# Tuning a minibinder against a periplasmic amino acid-binding protein

The target is the periplasmic amino acid-binding protein of a gammaproteobacterial ABC transporter for hydrophobic amino acids, possibly just one domain of it.

Target sequence: MSLKLKTMTLHVVIAGCMSMAFYAQADVKIGVAGPFTGPNATYGAQYWKGASQAVADINAAGGIKGEKIVLVQGDDACEPKQAVAVANRLVDEAKVSAVVGHFCSSSTMPASEVYDEAGILTITPGSTNPQITERGMKDLFRMCGP

Starting binder, 68 residues: DLAAILMFVYGYYAYLQGELTEDQFTEILKNRSKEEVEEILEFFERVSKISKVAKFLAKVTEKYLKNN

Computed backbone of the complex, before any changes:
């Protein structure tokens, strides 16, 4: 009785180590940050629609190196303080690998400081309007990833 | 490659707005090494089999490589 119990305990430890061989199925999380509530919510909805369609196509084409893309939404309502809170949650809680966002320049500027400190590559969608494009494209180059 | 994903997400948004243009991507591509841009091109070529937006972005990326 006691000899059989010792053998079972040892096998359980060994079996636990073998589970690590195939964890390459981790999803790639991409943050989508912008105004999903408030007076600018129409812009956020259009932004989410484009992101959702893009990710659907990427995943249908096999994802990235066999991994699927998952979107994580962050609503800043185009408010600077909410933008910082969203950025911290995307980086620290959701642990996104990159961010598309924010939308309003008043949100993008403070949020980009969080992403830059964390080394998170960021692109801003403000580039659809020539005036916004110039500001948005400038913010992208602060986020050179490893 | 994360840059390719971000370009495609943004590009799809711009496409749906009717405002997708080549010059929108010059700055992100300039921030990448030649090897990274080649990987971005390969990504867009793969997705281009099912996506007009990816086909456009493959052409943009290929043109960038030829000119830089």

The binder's first helix lies across a largely nonpolar site that includes target Ala51, Ala54 and Ile58 on a helix, Ile30 and Val100 on strands, and a loop from Leu121 to Pro125. Its third helix meets target Asp57, Ala60 and Ala61.

All structures and outcomes here are computed, with a model's rating of the interface standing in for experiment. Each design mutates the baseline, the best binder so far, and is compared with it.

## 1. Positions 32 and 50

What happens when binder Arg32 to Met is paired with Ile50 to Pro?

Prediction: The design is a much poorer predicted binder. Ile50, in the third helix, rests on target Asp57, Ala60 and Ala61, whereas proline keeps only Ala61. Met32, in a loop, gains target Phe141. Proline lacks a backbone NH and may distort the helix, which could explain why binder Arg46 loses its hydrogen bond to the target's Ala61 backbone.

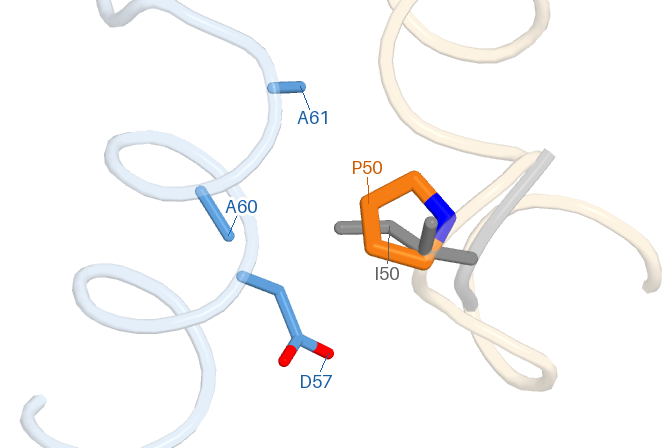
Ile50 to Pro beside target Asp57, Ala60 and Ala61, with the old side chain gray, the new one orange and target residues blue. Dashes in these pictures mark polar contacts in a single prediction; the description keeps to bonds found in a majority of the models.

## 2. Positions 6, 24, 27 and 32

How does the binder fare with Leu6 to Met, Gln24 to Ser, Glu27 to Leu and Arg32 to Asp?

Prediction: It comes out far behind. Leu6, in the first helix, sits among target Ala98, Leu121, Thr122 and Ile123. Methionine adds Ile30 and Val100 but gives up Thr122. The other new residues make no lasting contact. Leucine's shape may suit this pocket better, though the contacts alone do not explain so large a drop.

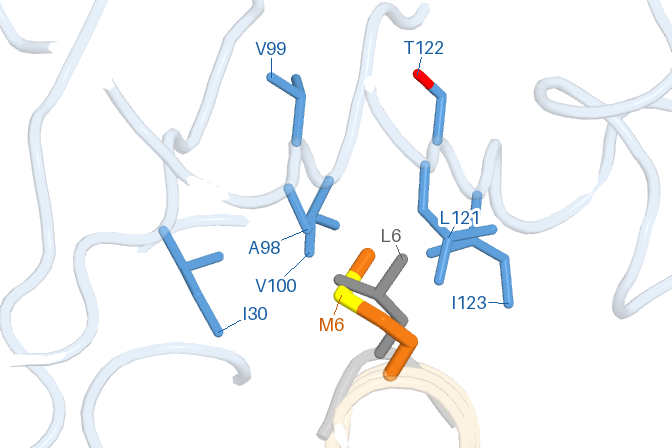
Leu6 to Met among target Ile30, Ala98, Val100, Leu121, Thr122 and Ile123.

## 3. Positions 3, 8, 24 and 25

What follows from Ala3 to His, Phe8 to Asp, Gln24 to Met and Phe25 to Met?

Prediction: Binding is predicted to be far worse, and the model cannot place the binder reliably. In the baseline, Ala3 grazes target Leu121, while positions 24 and 25 make no steady contact. Phe8 covers target Ala54, Asp57 and Ile58, so aspartate there is the main suspect: it removes a nonpolar ring and brings a negative charge near Asp57.

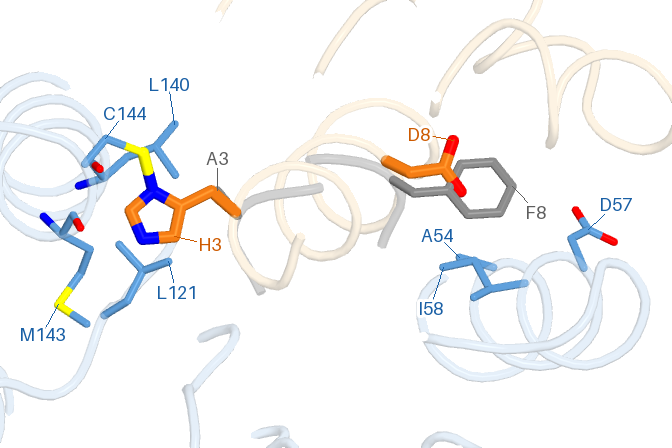
Ala3 to His and Phe8 to Asp, with target Ala54, Asp57, Ile58 and Leu121.

## 4. Positions 27 and 31

What do Glu27 to Leu and Asn31 to Met do?

Prediction: Predicted binding is about unchanged, so the starting design remains the baseline. Neither original residue holds the target. Leu27, in the second helix, now touches target Glu134 and Met137, and Met31, just beyond it, reaches Met137, Lys138 and Phe141. Binder Ile5 meanwhile loses target Ile58. Extra contact at the rim need not improve a design.

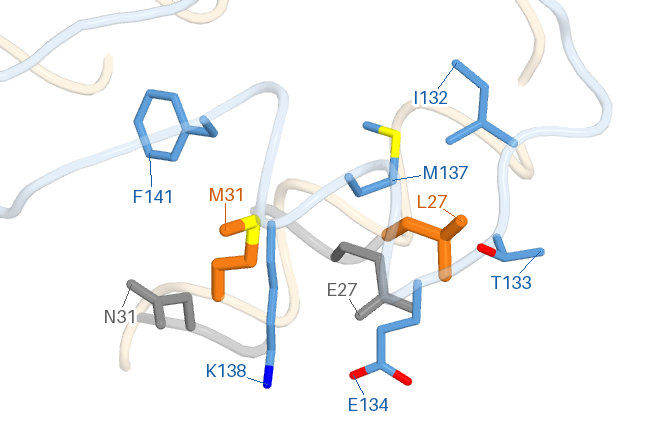
Glu27 to Leu and Asn31 to Met near target Glu134, Met137, Lys138 and Phe141, with the old binder laid onto the new pose.

## 5. Positions 9 and 28

What is the effect of Val9 to Ile together with Ile28 to Leu?

Prediction: The pair is predicted to improve binding, and this design becomes the baseline. Ile9, in the first helix, keeps valine's partners, target Ala51, Ala54 and Val100, and its extra carbon may fill the space more snugly. Position 28, in the second helix, moves from target Ile123 to Leu140 and Phe141, and binder Leu6 and Met7 also pick up Phe141. Either mutation could be responsible.

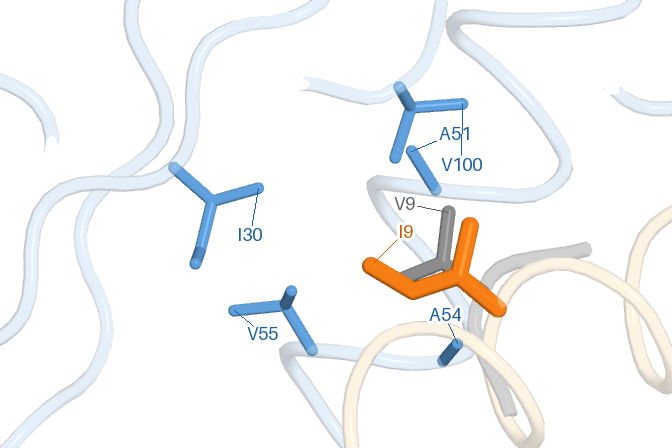
Val9 to Ile with target Ile30, Ala51, Ala54, Val55 and Val100.

## 6. Positions 6 and 12

How do Leu6 to Asp and Tyr12 to Trp compare with the baseline?

Prediction: The design is far inferior by the score. Of leucine's partners, Asp6 retains only target Ile123, and the binder shifts. Trp12 preserves tyrosine's packing along the target helix and its hydrogen bond to Asp57. The likelier cause is therefore the charge at position 6, which is costly to bury among nonpolar groups.

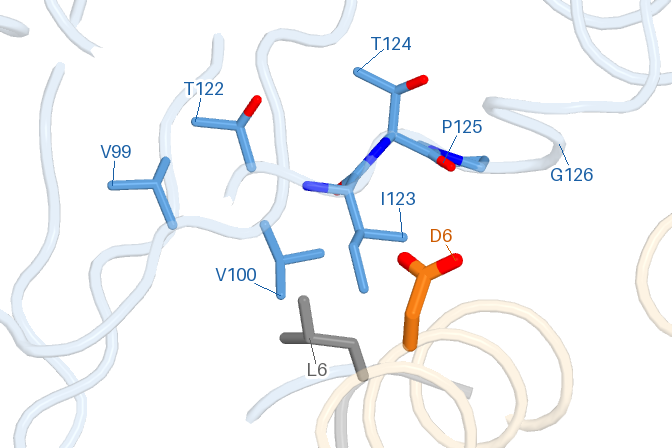
Leu6 to Asp near target Val100, Thr122, Ile123 and Pro125.

## 7. Positions 6 and 8

What about Leu6 to Ala with Phe8 to His?

Prediction: This is a poorer predicted binder. Ala6 touches just target Val100 and Ile123, probably leaving leucine's pocket underfilled. His8 stays against target Ala54 and Ile58 and hydrogen-bonds to the Ala54 backbone, but loses Asp57. The new bond does not appear to make up for the reduced nonpolar packing.

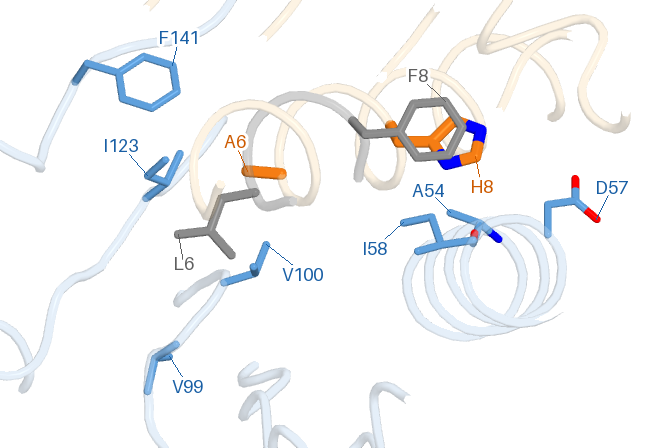
Leu6 to Ala and Phe8 to His, with target Ala54, Asp57, Ile58, Val100 and Ile123.

## 8. Positions 8, 12, 32 and 50

Where do Phe8 to Leu, Tyr12 to Gln, Arg32 to Glu and Ile50 to Val leave the binder?

Prediction: It comes out about level, and the baseline stays. Leu8 keeps only target Ile58, Val50 keeps only Asp57, and Gln12 lies along the target helix without tyrosine's hydrogen bond to Asp57. Glu32, however, forms a salt bridge with target Arg142. Gains may offset losses, or these positions may simply tolerate such replacements.

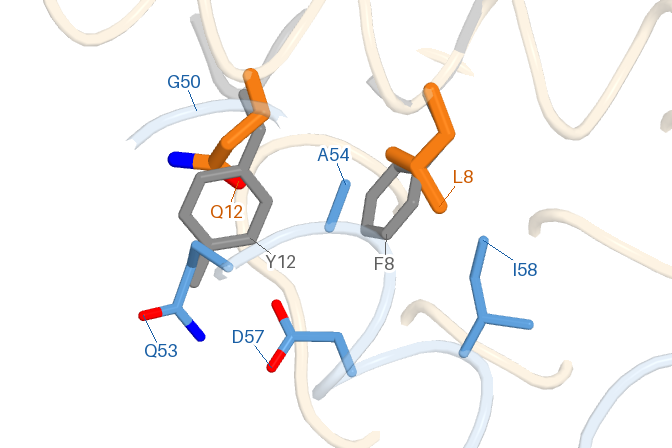
Tyr12 to Gln and Phe8 to Leu beside target Gly50, Gln53, Ala54, Asp57 and Ile58.

## 9. Positions 1 and 28

What comes of Asp1 to Tyr and Leu28 to Gln?

Prediction: They are predicted to impair binding greatly. At the binder's tip, Asp1 brushes target Ile64, while Tyr1 leans on Lys65. Gln28 keeps leucine's neighbors, target Leu140 and Phe141, but binder Leu6 and Met7 lose Phe141. That nonpolar cluster may be loosened in this baseline, although the tyrosine could equally be responsible.

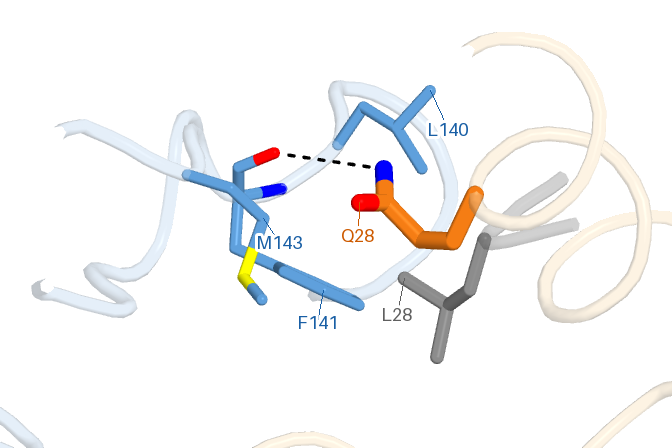
Leu28 to Gln beside target Leu140, Phe141 and Met143.

## 10. Positions 9 and 32

What results from Ile9 to Arg and Arg32 to Phe?

Prediction: The design falls far behind, with no dependable docking. Arg32 only skims target Phe141, whereas Ile9 is tucked against target Ala51, Ala54 and Val100. Arginine at position 9 is the more plausible cause, since those side chains offer nothing to balance its charge.

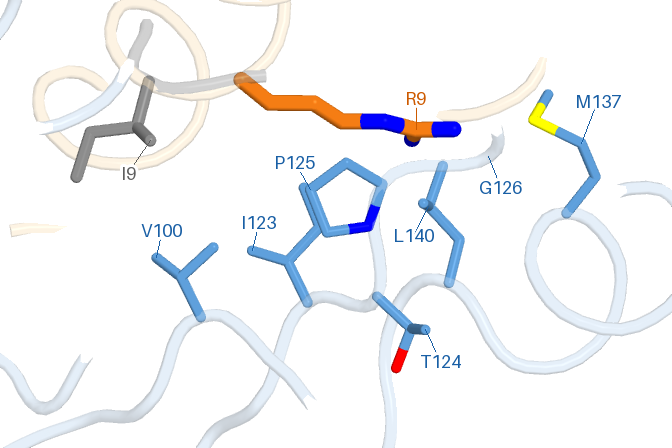
Ile9 to Arg, laid onto the earlier design's pose, near target Val100, Ile123 and Pro125.

## 11. Positions 3, 6, 7 and 19

How does the binder respond to Ala3 to Gln, Leu6 to Arg, Met7 to Ala and Glu19 to His?

Prediction: It is predicted to bind far worse, and its position becomes uncertain. Ala3 has little contact to lose, but the baseline's Met7 rests on target Phe141 and its loop residue Glu19 hydrogen-bonds to target Thr128. Losing these may matter. So may putting a charge in the Leu6 pocket, as design 6 also suggests.

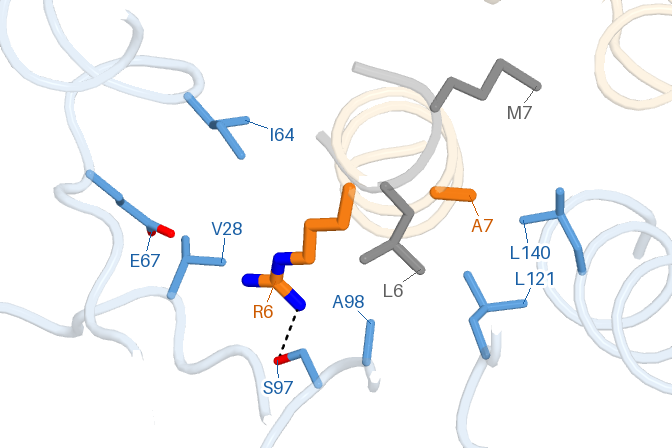
Leu6 to Arg and Met7 to Ala, with target Ser97, Ala98, Leu121 and Leu140.

## 12. Positions 3 and 9

What changes with Ala3 to His and Ile9 to Phe?

Prediction: The score is much the same, and neither mutation is kept. His3 settles on target Leu121, Phe141 and Met143, where alanine makes at most glancing contact. Phe9 keeps target Ala54 and Val100, loses Ala51 and extends to Ile30, Val55 and Leu71. The pocket seems able to take a ring, with no evident benefit.

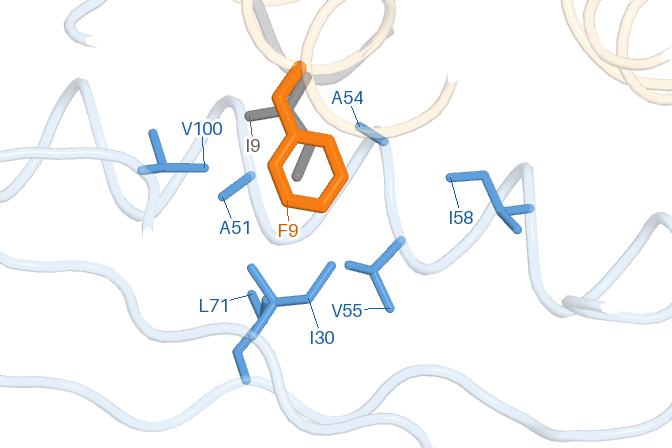
Ile9 to Phe among target Ile30, Ala51, Ala54, Val55, Leu71 and Val100.

## 13. Positions 3, 10, 14 and 16

What do Ala3 to Lys, Tyr10 to Asn, Ala14 to Leu and Leu16 to Gln do together?

Prediction: The design is a better predicted binder, and all four first-helix mutations enter the baseline. Asn10 keeps tyrosine's contacts with target Ile123 and Pro125, drops Leu140 and hydrogen-bonds to the Thr124 backbone. Gln16 trades packing on target Lys49 for a hydrogen bond to Gln53. Lys3 lies against target Leu121 and Met143, while position 14 still has no steady partner.

Binder Leu6 and Ile9 also gain target Ile30 and Val55, respectively, as Leu6 and Met7 let go of Phe141. Well-placed polar groups around a nonpolar center may explain the gain, but no single mutation can be credited.

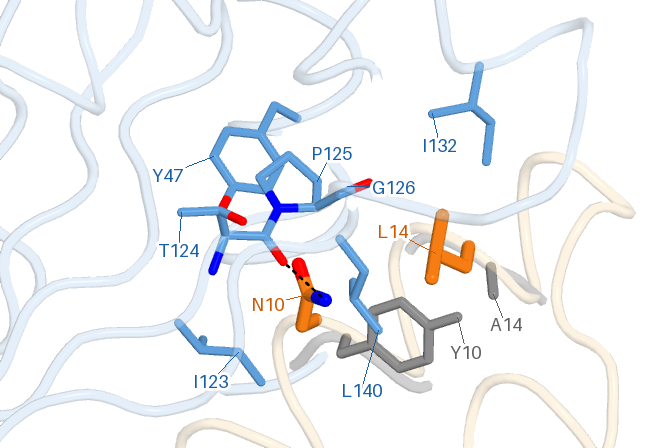
Tyr10 to Asn and Ala14 to Leu, with target Tyr47, Ile123, Thr124, Pro125 and Leu140.

## 14. Positions 13 and 46

How do Tyr13 to Glu and Arg46 to Phe turn out?

Prediction: The design is far inferior by the score, and no trustworthy complex emerges. Tyr13, in the first helix, nestles among target Gln46, Tyr47, Phe103 and Pro125, a ring-rich setting ill suited to glutamate. Binder Arg46, in the third helix, hydrogen-bonds to the backbone of target Ala61 and Gly63, which a phenylalanine side chain cannot do. Either loss could be decisive.

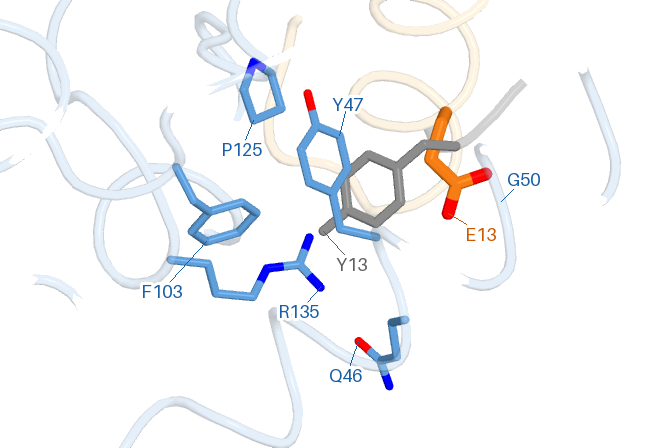
Tyr13 to Glu, laid onto the earlier design's pose, with target Gln46, Tyr47, Phe103 and Pro125.

## 15. Positions 28 and 46

What happens with Leu28 to Ser and Arg46 to Gln?

Prediction: Predicted binding holds about steady, and the baseline is retained. Binder Gln46 makes the same backbone hydrogen bonds to target Ala61 and Gly63 as arginine, suggesting that a donor matters more than a charge. Ser28 touches target Phe141 instead of Ile123. Position 28 thus tolerates a polar residue here, which cautions against blaming design 9 on glutamine alone.

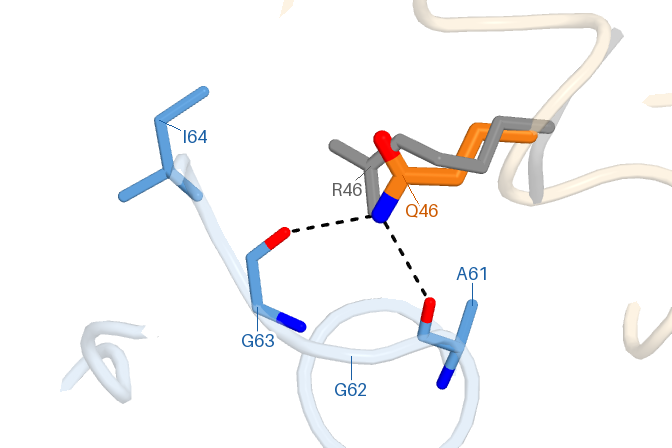
Arg46 to Gln beside target Ala61, Gly62, Gly63 and Ile64.

## 16. Positions 2, 9, 13 and 17

What is the outcome of Leu2 to Ile, Ile9 to Phe, Tyr13 to Val and Gln17 to Phe?

Prediction: The binder comes out far behind. Position 2 moves from target Ser97 to Leu121, Phe9 adds Ile30 and Leu71, and Phe17 gains packing on target Tyr43, Gln46 and Tyr47. Val13, however, loses target Gln46 and Phe103, and binder Gln16 loses its bond to Gln53. Since Phe9 is tolerated in design 12, removing the Tyr13 ring is a likelier cause.

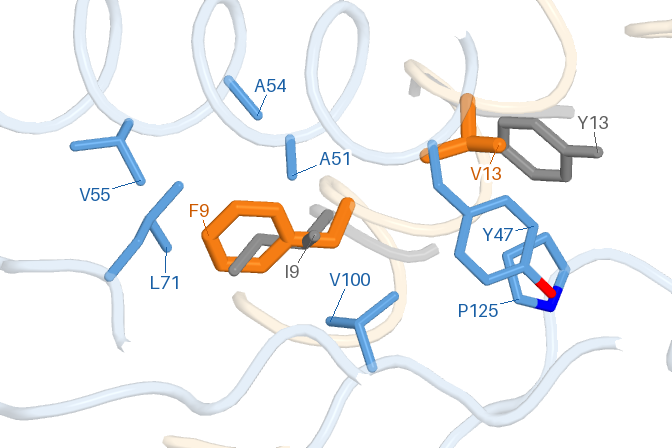
Ile9 to Phe and Tyr13 to Val, with target Tyr47, Ala51, Val55, Leu71, Val100 and Pro125.

## 17. Positions 5, 6, 12 and 47

Where do Ile5 to Tyr, Leu6 to Ile, Tyr12 to Asn and Val47 to Lys lead?

Prediction: They give a much poorer predicted binder. Tyr5 loses target Ile69, and Ile6 loses Thr122. Asn12 hydrogen-bonds to the target's Gly50 backbone instead of Asp57 and leaves Gln53. In the third helix, Lys47 only grazes target Ala61, where valine packs against both Asp57 and Ala61. Several small losses of fit may add up.

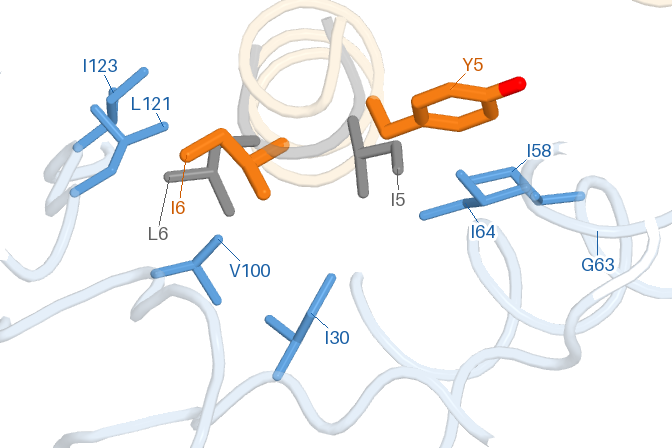
Leu6 to Ile and Ile5 to Tyr, with target Ile30, Ile58, Ile64, Val100, Leu121 and Ile123.

## What this target wants from a binder

Design 13 is the best overall, with a confidently modelled interface and far better predicted binding than the start. It carries Ala3 to Lys, Val9 to Ile, Tyr10 to Asn, Ala14 to Leu, Leu16 to Gln and Ile28 to Leu.

Final binder: DLKAILMFINGYYLYQQGELTEDQFTELLKNRSKEEVEEILEFFERVSKISKVAKFLAKVTEKYLKNN

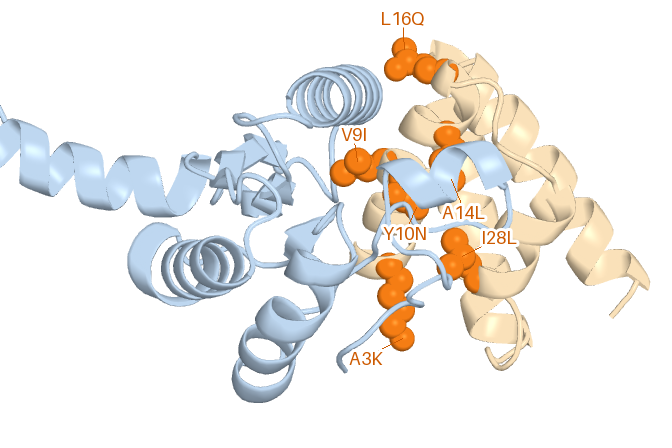
The final complex, with the target pale blue, the binder pale orange and side chains that differ from the start as orange spheres.

Because the mutations come in groups, each position's preferences are inferred. The predictions favor a nonpolar face on the binder's first helix: leucine at 6 against target Ala98, Val100, Leu121 and Ile123, isoleucine at 9 against Ala51, Ala54 and Val55, and tyrosine at 13 against Tyr47, Phe103 and Pro125. Every design replacing Leu6 or Tyr13 falls behind. Binder Ile5 and Phe8 extend this face over target Ile58, with leucine tolerated at 8.

Around it, the predictions favor hydrogen-bonding side chains: binder Asn10 for the target's Thr124 backbone, Gln16 for Gln53, and arginine or glutamine at 46 for the Ala61 and Gly63 backbone. Binder Tyr12 bonds to target Asp57, though glutamine can stand in without that bond. Isoleucine or valine suits binder position 50.

The predictions argue against charges at binder positions 6, 8, 9 and 13, smaller side chains at 6 or 13, and proline at 50. Added nonpolar contact at the rim, as at 27 and 31, brings no predicted gain.